Researcher: The target is an acetyltransferase of the isoleucine patch superfamily, from Cytophagales. Its site lies along the N-terminal segment, where a 93-residue minibinder is modelled.

Target sequence: MRKYVTIENQMYMKKIAIYGAGGLGKEVKTIIDAINQAKPVYDFLGYFDDNVRGDHVIGGLADLNRWEENIHLVIGIGAPEVKEQIISSITNSFIRYETLIHPGAEIGNGDDVQIGVGTIVTAGCILTTDIEIGKHVLLNLNTTIGHDVVIGDFCSIMPGVNLAGAVKIKKSVLIGSGANIINAVCIGERAVVGAGAVVLKNVKSHSTVVGVPAREL

Starting binder: SPNLTLDEMADTARAAIADLIDNTRAHPGKIQLQKITMTLPRSEEGLLPELRRKAVAALEEQEAKFGVRIARDISVAKTPDEANLILDLKVLN

Modelled complex:
Amino acid sequence: MRKYVTIENQMYMKKIAIYGAGGLGKEVKTIIDAINQAKPVYDFLGYFDDNVRGDHVIGGLADLNRWEENIHLVIGIGAPEVKEQIISSITNSFIRYETLIHPGAEIGNGDDVQIGVGTIVTAGCILTTDIEIGKHVLLNLNTTIGHDVVIGDFCSIMPGVNLAGAVKIKKSVLIGSGANIINAVCIGERAVVGAGAVVLKNVKSHSTVVGVPAREL
Amino acid sequence: SPNLTLDEMADTARAAIADLIDNTRAHPGKIQLQKITMTLPRSEEGLLPELRRKAVAALEEQEAKFGVRIARDISVAKTPDEANLILDLKVLN
């Protein structure tokens, strides 16, 4: 009998799934594909959805809560309230939320930009400096984020939105496609900004503003 | 297969740890796990404390050399014929 050493190496990709098999979920899949095309990172398992059926739907919420191995999850649902409800219903400790950043996004110095878990940064997004982005935020296509912007958890910032410097957005806000928010505006929790709106003043929590200039409905 | 000295076992572990670090750097975003099993004849199990010290020193040397942290679980497993020192390793990001 002798002294010897045995070495076993395992290299594997992160297992990842998307909750939500609708339109946004399909767009999120393209981010995973773009990341994998640049470097192999993710082993895509499929979608979880309670309503949609298809070849890549591997279960619903109950199946996700019974999943017995470590997986990464991203929420492919845009509506902030629905996103919160889904996340609050996931109790399985094997689930780890994943932050997805499209390779075509431009992010300033990494030390000066903080991005929470579960947040999705899509193609063409430009983040400058001294930025804090919360958990489970959607920054949709071609959104620009000025200096010192703070975005609360669960916000959905739709395509082509421009946030000027020092804008503060509280939790669970929906900002419609193509809206422009001028510097130093504060947008209250659960507010809605209409598509194409030009926001010149603070927006109250739980209110909806639309138009140019944006006015409360 | 050669019968190794404890120093040769530690040198083999050191090289494997360096390879783990290199592979982790070359494939960011992949999870890499390494298991190093250092096997002694059961009659030589009294060498386990010295072997463990040498293995930990090899780990710490590689951490210092490459400026990384390595998560580890170090355990002992015995059969009637063998005493094994087991290192379960993962480079921390």

How do they meet?

Modeller: All structures and binding outcomes here are computed, and experiments might show something different. The binder's first strand pairs with the backbone of the target's Y4 to Y12, while its first helix covers target V5 and I7. Binder E44 forms a salt bridge with target K3. Each variant is built on and compared with the incumbent, the best design so far.

Researcher: Does K30R+Q34E improve binding to the target?

Modeller: No, the prediction is roughly neutral. Arginine keeps the lysine's contact with target M11 but loses P40. Glutamate still rests against target I7, without glutamine's hydrogen bond to N9, which suggests that bond is dispensable.

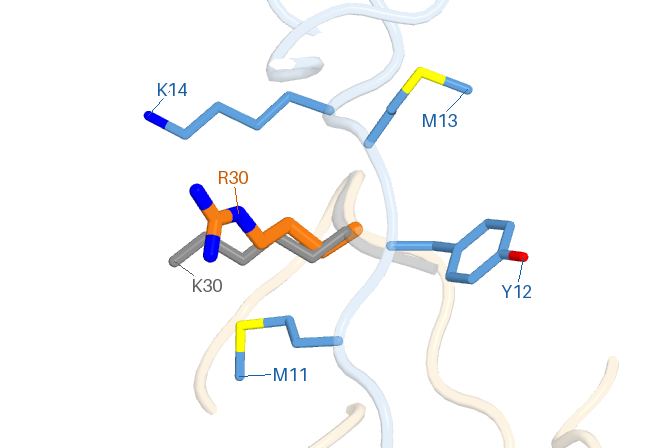
K30R beside target M11 to K14, with the old side chain gray, the new one orange and target residues blue. The close-ups each come from a single predicted structure, whose polar contacts are dashed; the description keeps to bonds found in a majority of the models.

Researcher: Say whether P28E+L33N hurts or helps binding.

Modeller: Neither, as modelled. Binder loop position 28 leaves target K39 and only grazes K14. Asparagine keeps the backbone bond to target Q10 but gives up leucine's packing against Y12. The backbone bond to target Y12 passes from binder I31 to K30, so this end of the strand seems adjustable.

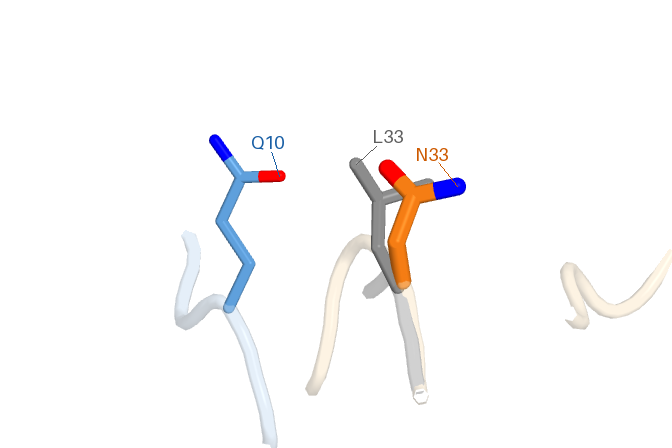
L33N beside target Q10.

Researcher: Does Q32M+L33M reduce how well the binder holds on?

Modeller: No, the predicted hold is unaffected. The flexible methionines reproduce the old contacts, position 32 with target M11 and position 33 with target Y12 and the Q10 backbone.

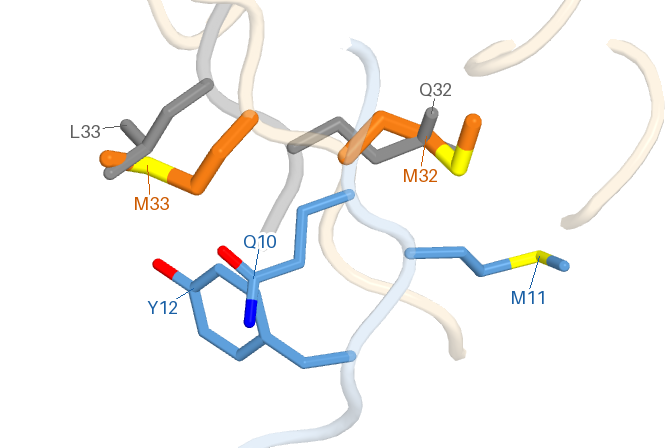
Q32M and L33M beside target Q10, M11 and Y12.

Researcher: Would Q34I+E44L count as affinity maturation?

Modeller: No, it erodes predicted affinity, and the variant cannot be placed reliably. The hydrophobic replacements can supply neither the hydrogen bond to target N9 nor the salt bridge to target K3. Since losing the former is tolerated with Q34E, the salt bridge is a plausible cause, though neither replacement is isolated.

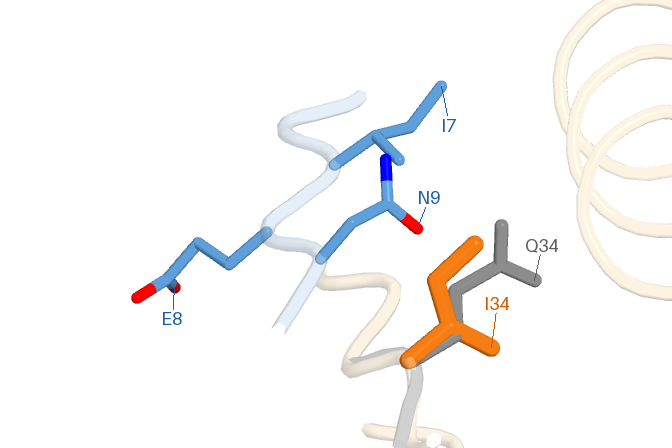
Q34I laid onto the incumbent's pose, beside target I7, E8 and N9.

Researcher: How does L4M+L40Y stack up against the incumbent?

Modeller: Roughly level in predicted binding. In the binder's opening loop, methionine retains the backbone bond to target K3 and adds packing along K3, Y4 and V5. Tyrosine meets target K3 as leucine does. The extra contact brings no evident advantage.

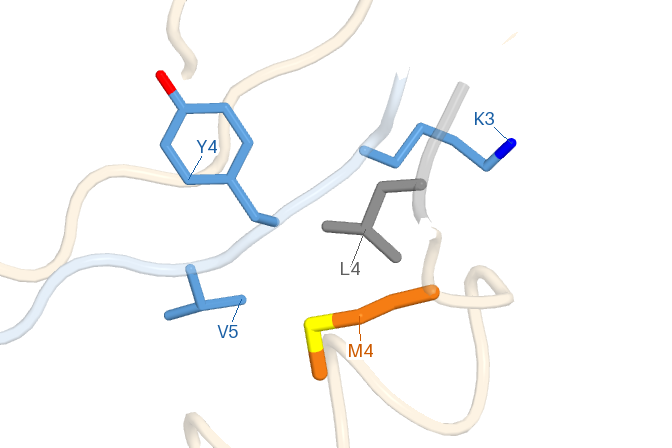
L4M beside target K3, Y4 and V5.

Researcher: Assess whether I31L+D81N is likely to gain or lose affinity.

Modeller: Likely neither; affinity is expected to hold. Position 31 loses its backbone bond and packing with target Y12, and loop position 81 loses a faint touch on target M1. The contacts don't explain why this costs so little.

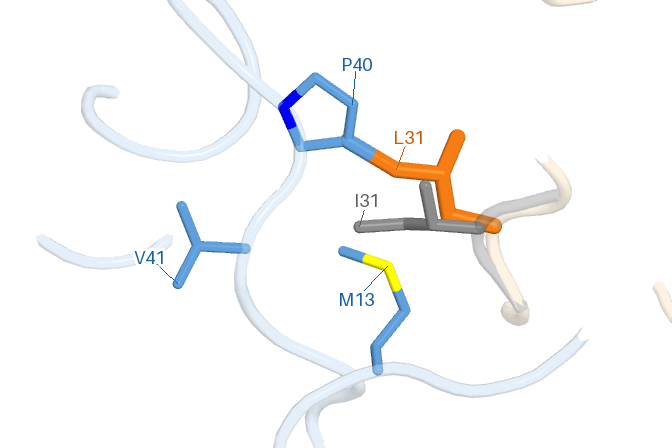
I31L beside target M13, P40 and V41.

Researcher: Does G29Y+L33I improve binding?

Modeller: No, it is computed to be about neutral, although the pose shifts. The loop glycine skims target K14, whereas tyrosine finds no lasting partner. Isoleucine preserves the backbone bond to target Q10 but no longer lies against Y12.

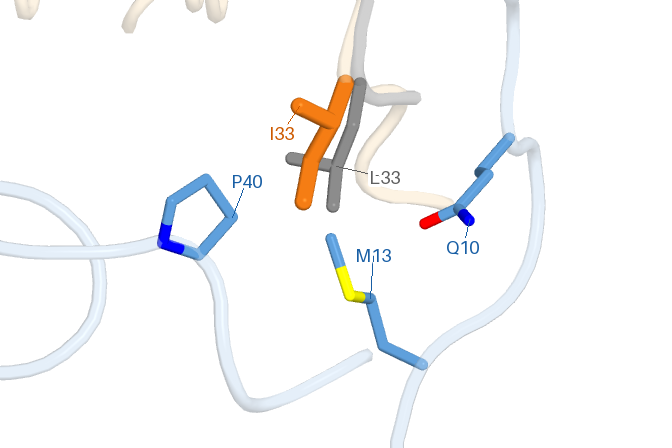
L33I beside target Q10, M13 and P40.

Researcher: Say whether P2V+K35I helps or hurts.

Modeller: Neither, by prediction. Valine, like proline, only brushes the target's N-terminus. Isoleucine loses the lysine's packing against target E8 but keeps the backbone bond, which may be what matters at this strand position.

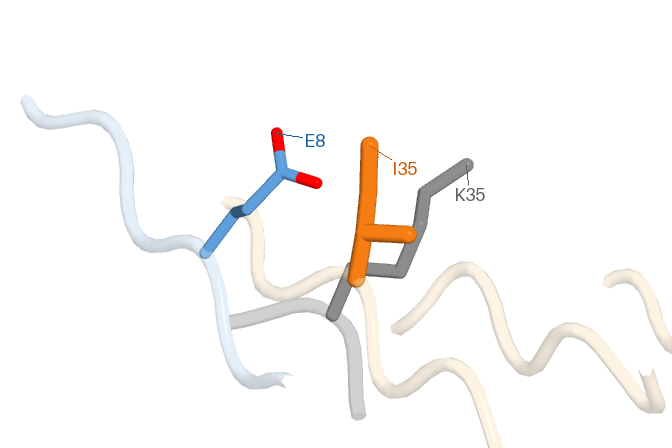
K35I beside target E8.

Researcher: Does P2I+L4M loosen the binder's hold?

Modeller: No, the modelled hold is about the same. Position 2 stays peripheral, and methionine again adds contact with target K3, Y4 and V5. More hydrophobic surface on this loop appears to offer little.

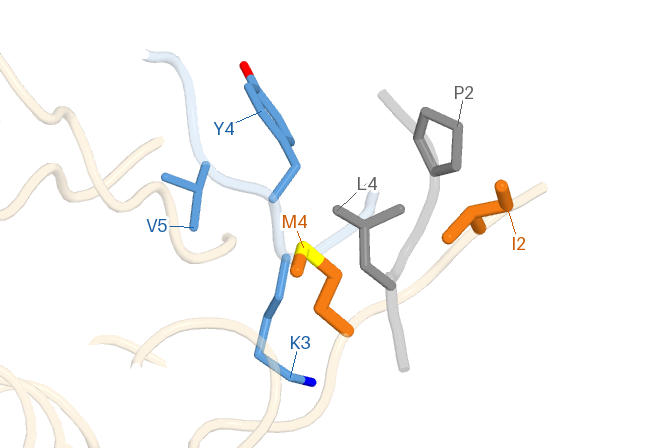
P2I and L4M beside target K3, Y4 and V5.

Researcher: Would L4I+L6F be an affinity-maturing change?

Modeller: No, predicted affinity stays flat. Isoleucine keeps the backbone bond to target K3 and reaches Y4. In the first helix, the larger phenylalanine turns a marginal contact with target K3 into proper packing, without apparent benefit.

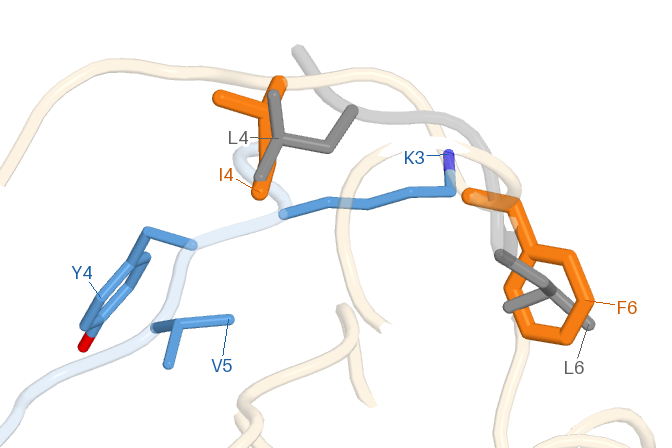
L4I and L6F beside target K3, Y4 and V5.

Researcher: How does L4T+E82L compare with the incumbent on binding?

Modeller: About level, as predicted. Binder positions 3 and 4 lose their hydrogen bonds to the target K3 backbone, and leucine in the third strand cannot make glutamate's bond to target Y4. New packing, binder P2 on target R2 and binder L6 on target K3, may compensate.

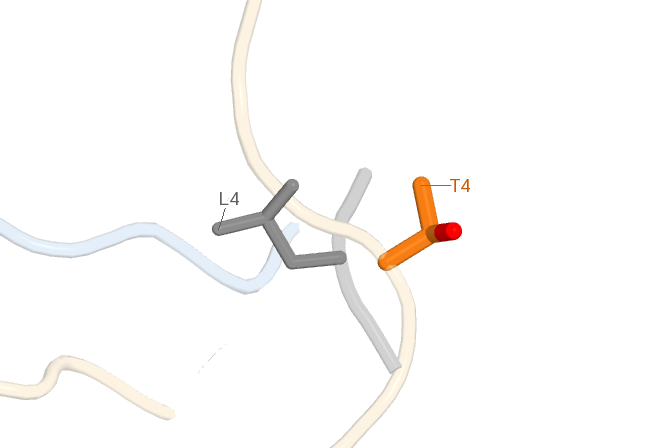
L4T, with no target residue near enough to draw.

Researcher: Is I31V+Q34M likely to gain or lose affinity?

Modeller: Probably neither, according to the prediction. Valine gives up the backbone bond and packing with target Y12 and just grazes M13. Methionine stays against target I7 without bonding to N9.

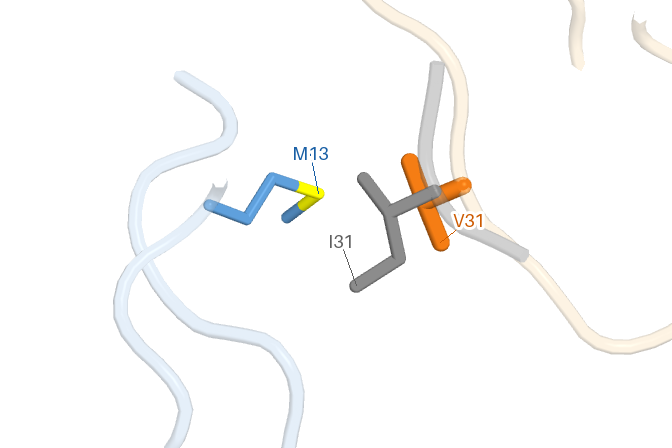
I31V beside target M13.

Researcher: Does G29Q+L40W make binding better?

Modeller: No, the computed effect is roughly neutral. Glutamine loses glycine's faint contact with target K14 and finds no steady substitute. Tryptophan, despite its size, touches target K3 less than leucine does, while binder L4 picks up target Y4.

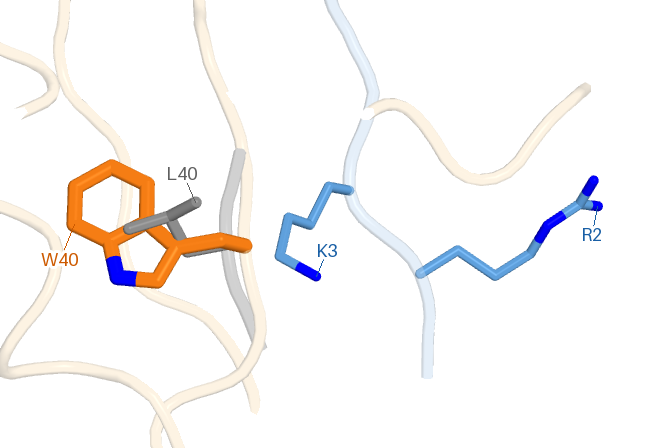
L40W beside target R2 and K3.

Researcher: Say whether Q34M+M38A hurts or helps binding.

Modeller: Neither is predicted, so the starting design remains the incumbent. Position 34 again keeps target I7 and drops N9. Shortening methionine to alanine removes most of the contact with target V5, perhaps tolerated because binder M9 and T12 still cover it.

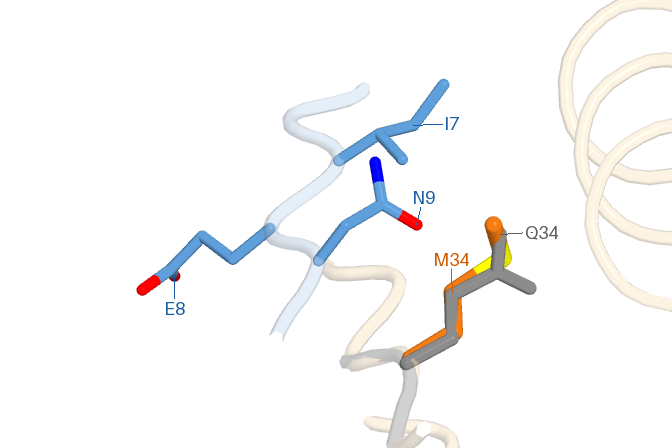
Q34M beside target I7, E8 and N9.

Researcher: Does K30Y+I31S reduce the hold on the target?

Modeller: No, the predicted hold becomes firmer, and this variant is the new incumbent. Tyrosine trades the lysine's contacts with target M11 and P40 for Y12, M13 and K14. Position 31 moves its backbone pairing from target Y12 to M13, touches K15 and hydrogen-bonds to D43. Binder G29 gains a backbone bond to target K15, binder P28 reaches target N70, and target Y12 gains binder H27 while losing L33.

Researcher: Why might that chemistry suit the site?

Modeller: My inference is that a broad ring lying along the target strand, next to a small hydroxyl-bearing residue facing an aspartate, lets the pairing run farther. Isoleucine, leucine and valine offer no such hydroxyl. The replacements arrive together, though, so neither gets sole credit.

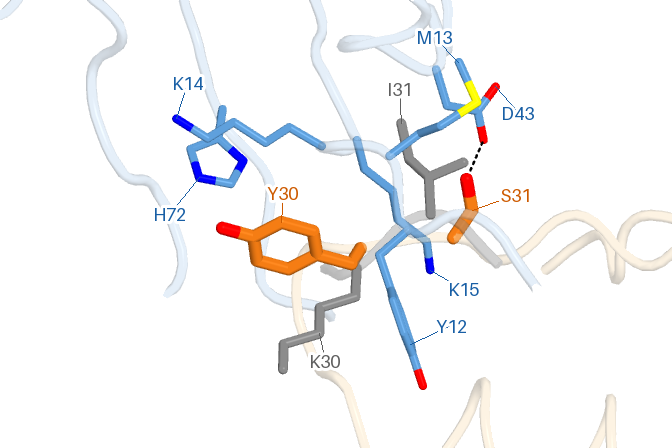
K30Y and I31S beside target Y12 to K15, D43 and H72.

Researcher: Would T5Y+K90Y mature affinity?

Modeller: No, predicted affinity erodes sharply, and no dependable pose emerges. In the incumbent, binder T5 hardly meets target K3, but K90 on the third strand forms a salt bridge with target D43. Uncharged tyrosine cannot replace that bridge, a likely cause, although added bulk at position 5 could contribute. Neither replacement is kept.

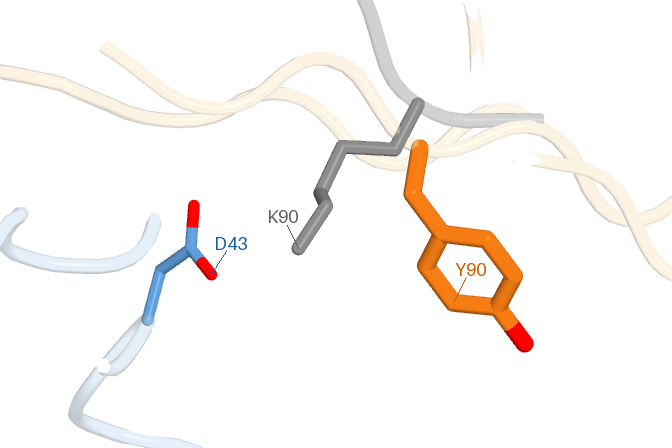
K90Y laid onto the incumbent's pose, beside target D43.

Researcher: How does Q32V+Q34R stack up against the incumbent?

Modeller: Far ahead in predicted binding, and both replacements are carried forward. Valine keeps position 32's contact with target Y12 and adds Q10. Arginine retains target I7, also lies against Q10, and hydrogen-bonds to the E8 backbone. From the binder's helix, D19 now hydrogen-bonds to target Q10 and N23 rests against it.

Valine favors strands, and arginine combines a long packing surface with hydrogen-bond donors, so the pair plausibly helps strand and helix close around target Q10. Their separate shares are unknown.

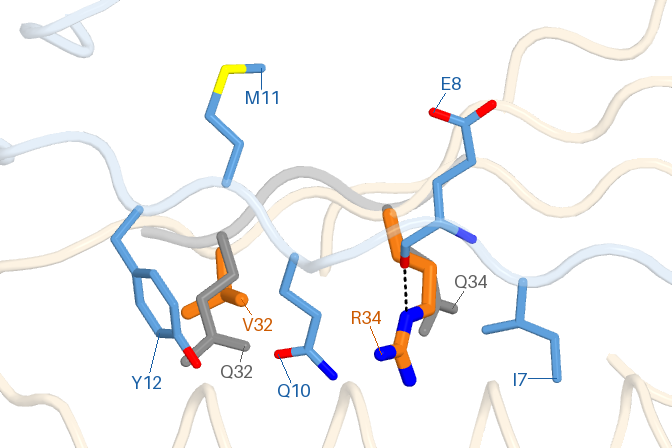
Q32V and Q34R beside target I7, E8, Q10, M11 and Y12.

Researcher: Assess whether L4Y+V32R is likely to gain or lose affinity.

Modeller: Likely neither; predicted affinity holds and the incumbent stays. Tyrosine keeps the backbone bond to target K3 and adds packing there. Arginine covers target Q10 and Y12 as valine does, although binder N23 and R34 lose contact with Q10. New contacts, including a bond from the binder's R25 backbone to target Y12, may offset that.

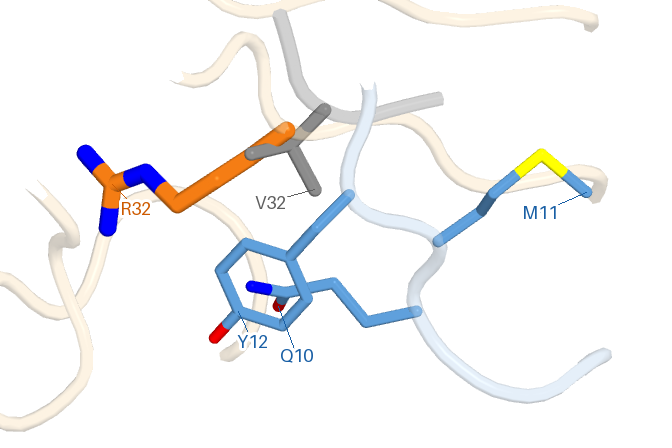
V32R beside target Q10, M11 and Y12.

Researcher: Which design is best overall?

Modeller: The one carrying K30Y+I31S+Q32V+Q34R. It is predicted to bind far better than the start, with a confidently modelled interface.

Final binder: SPNLTLDEMADTARAAIADLIDNTRAHPGYSVLRKITMTLPRSEEGLLPELRRKAVAALEEQEAKFGVRIARDISVAKTPDEANLILDLKVLN

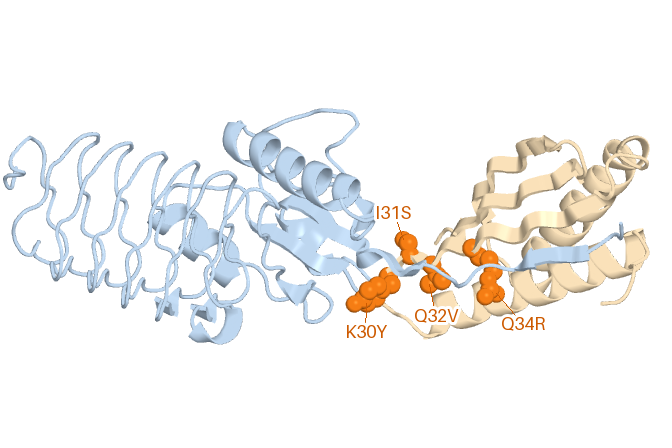
The final complex, with the target pale blue, the binder pale orange and side chains that differ from the start as orange spheres.

Researcher: What does this target want from a binder?

Modeller: The predictions favor extended backbone pairing, with binder positions 29 to 39 running along target K15 back to Y4. Binder M9, T12 and A16 supply nonpolar cover for target V5 and I7, while binder D19, L20 and N23 gather around target Q10.

The gains come in pairs near the beginning of the first strand. One is an aromatic at 30, along target Y12 to K14, with a small hydrogen-bonding residue at 31 for target D43. The other is a side chain at 32 that can pack against target Q10 and Y12, as valine and arginine both do, with a long donor at 34 that spans target I7 and reaches the E8 backbone.

The predictions also favor keeping an acid at 44 for target K3 and a base at 90 for target D43. Both setbacks remove one of these charges, each alongside another replacement, so hydrophobic or aromatic swaps there are best avoided. Extra bulk at binder positions 2, 4, 6, 29 or 40 brings no predicted gain in these variants, even where it adds contact.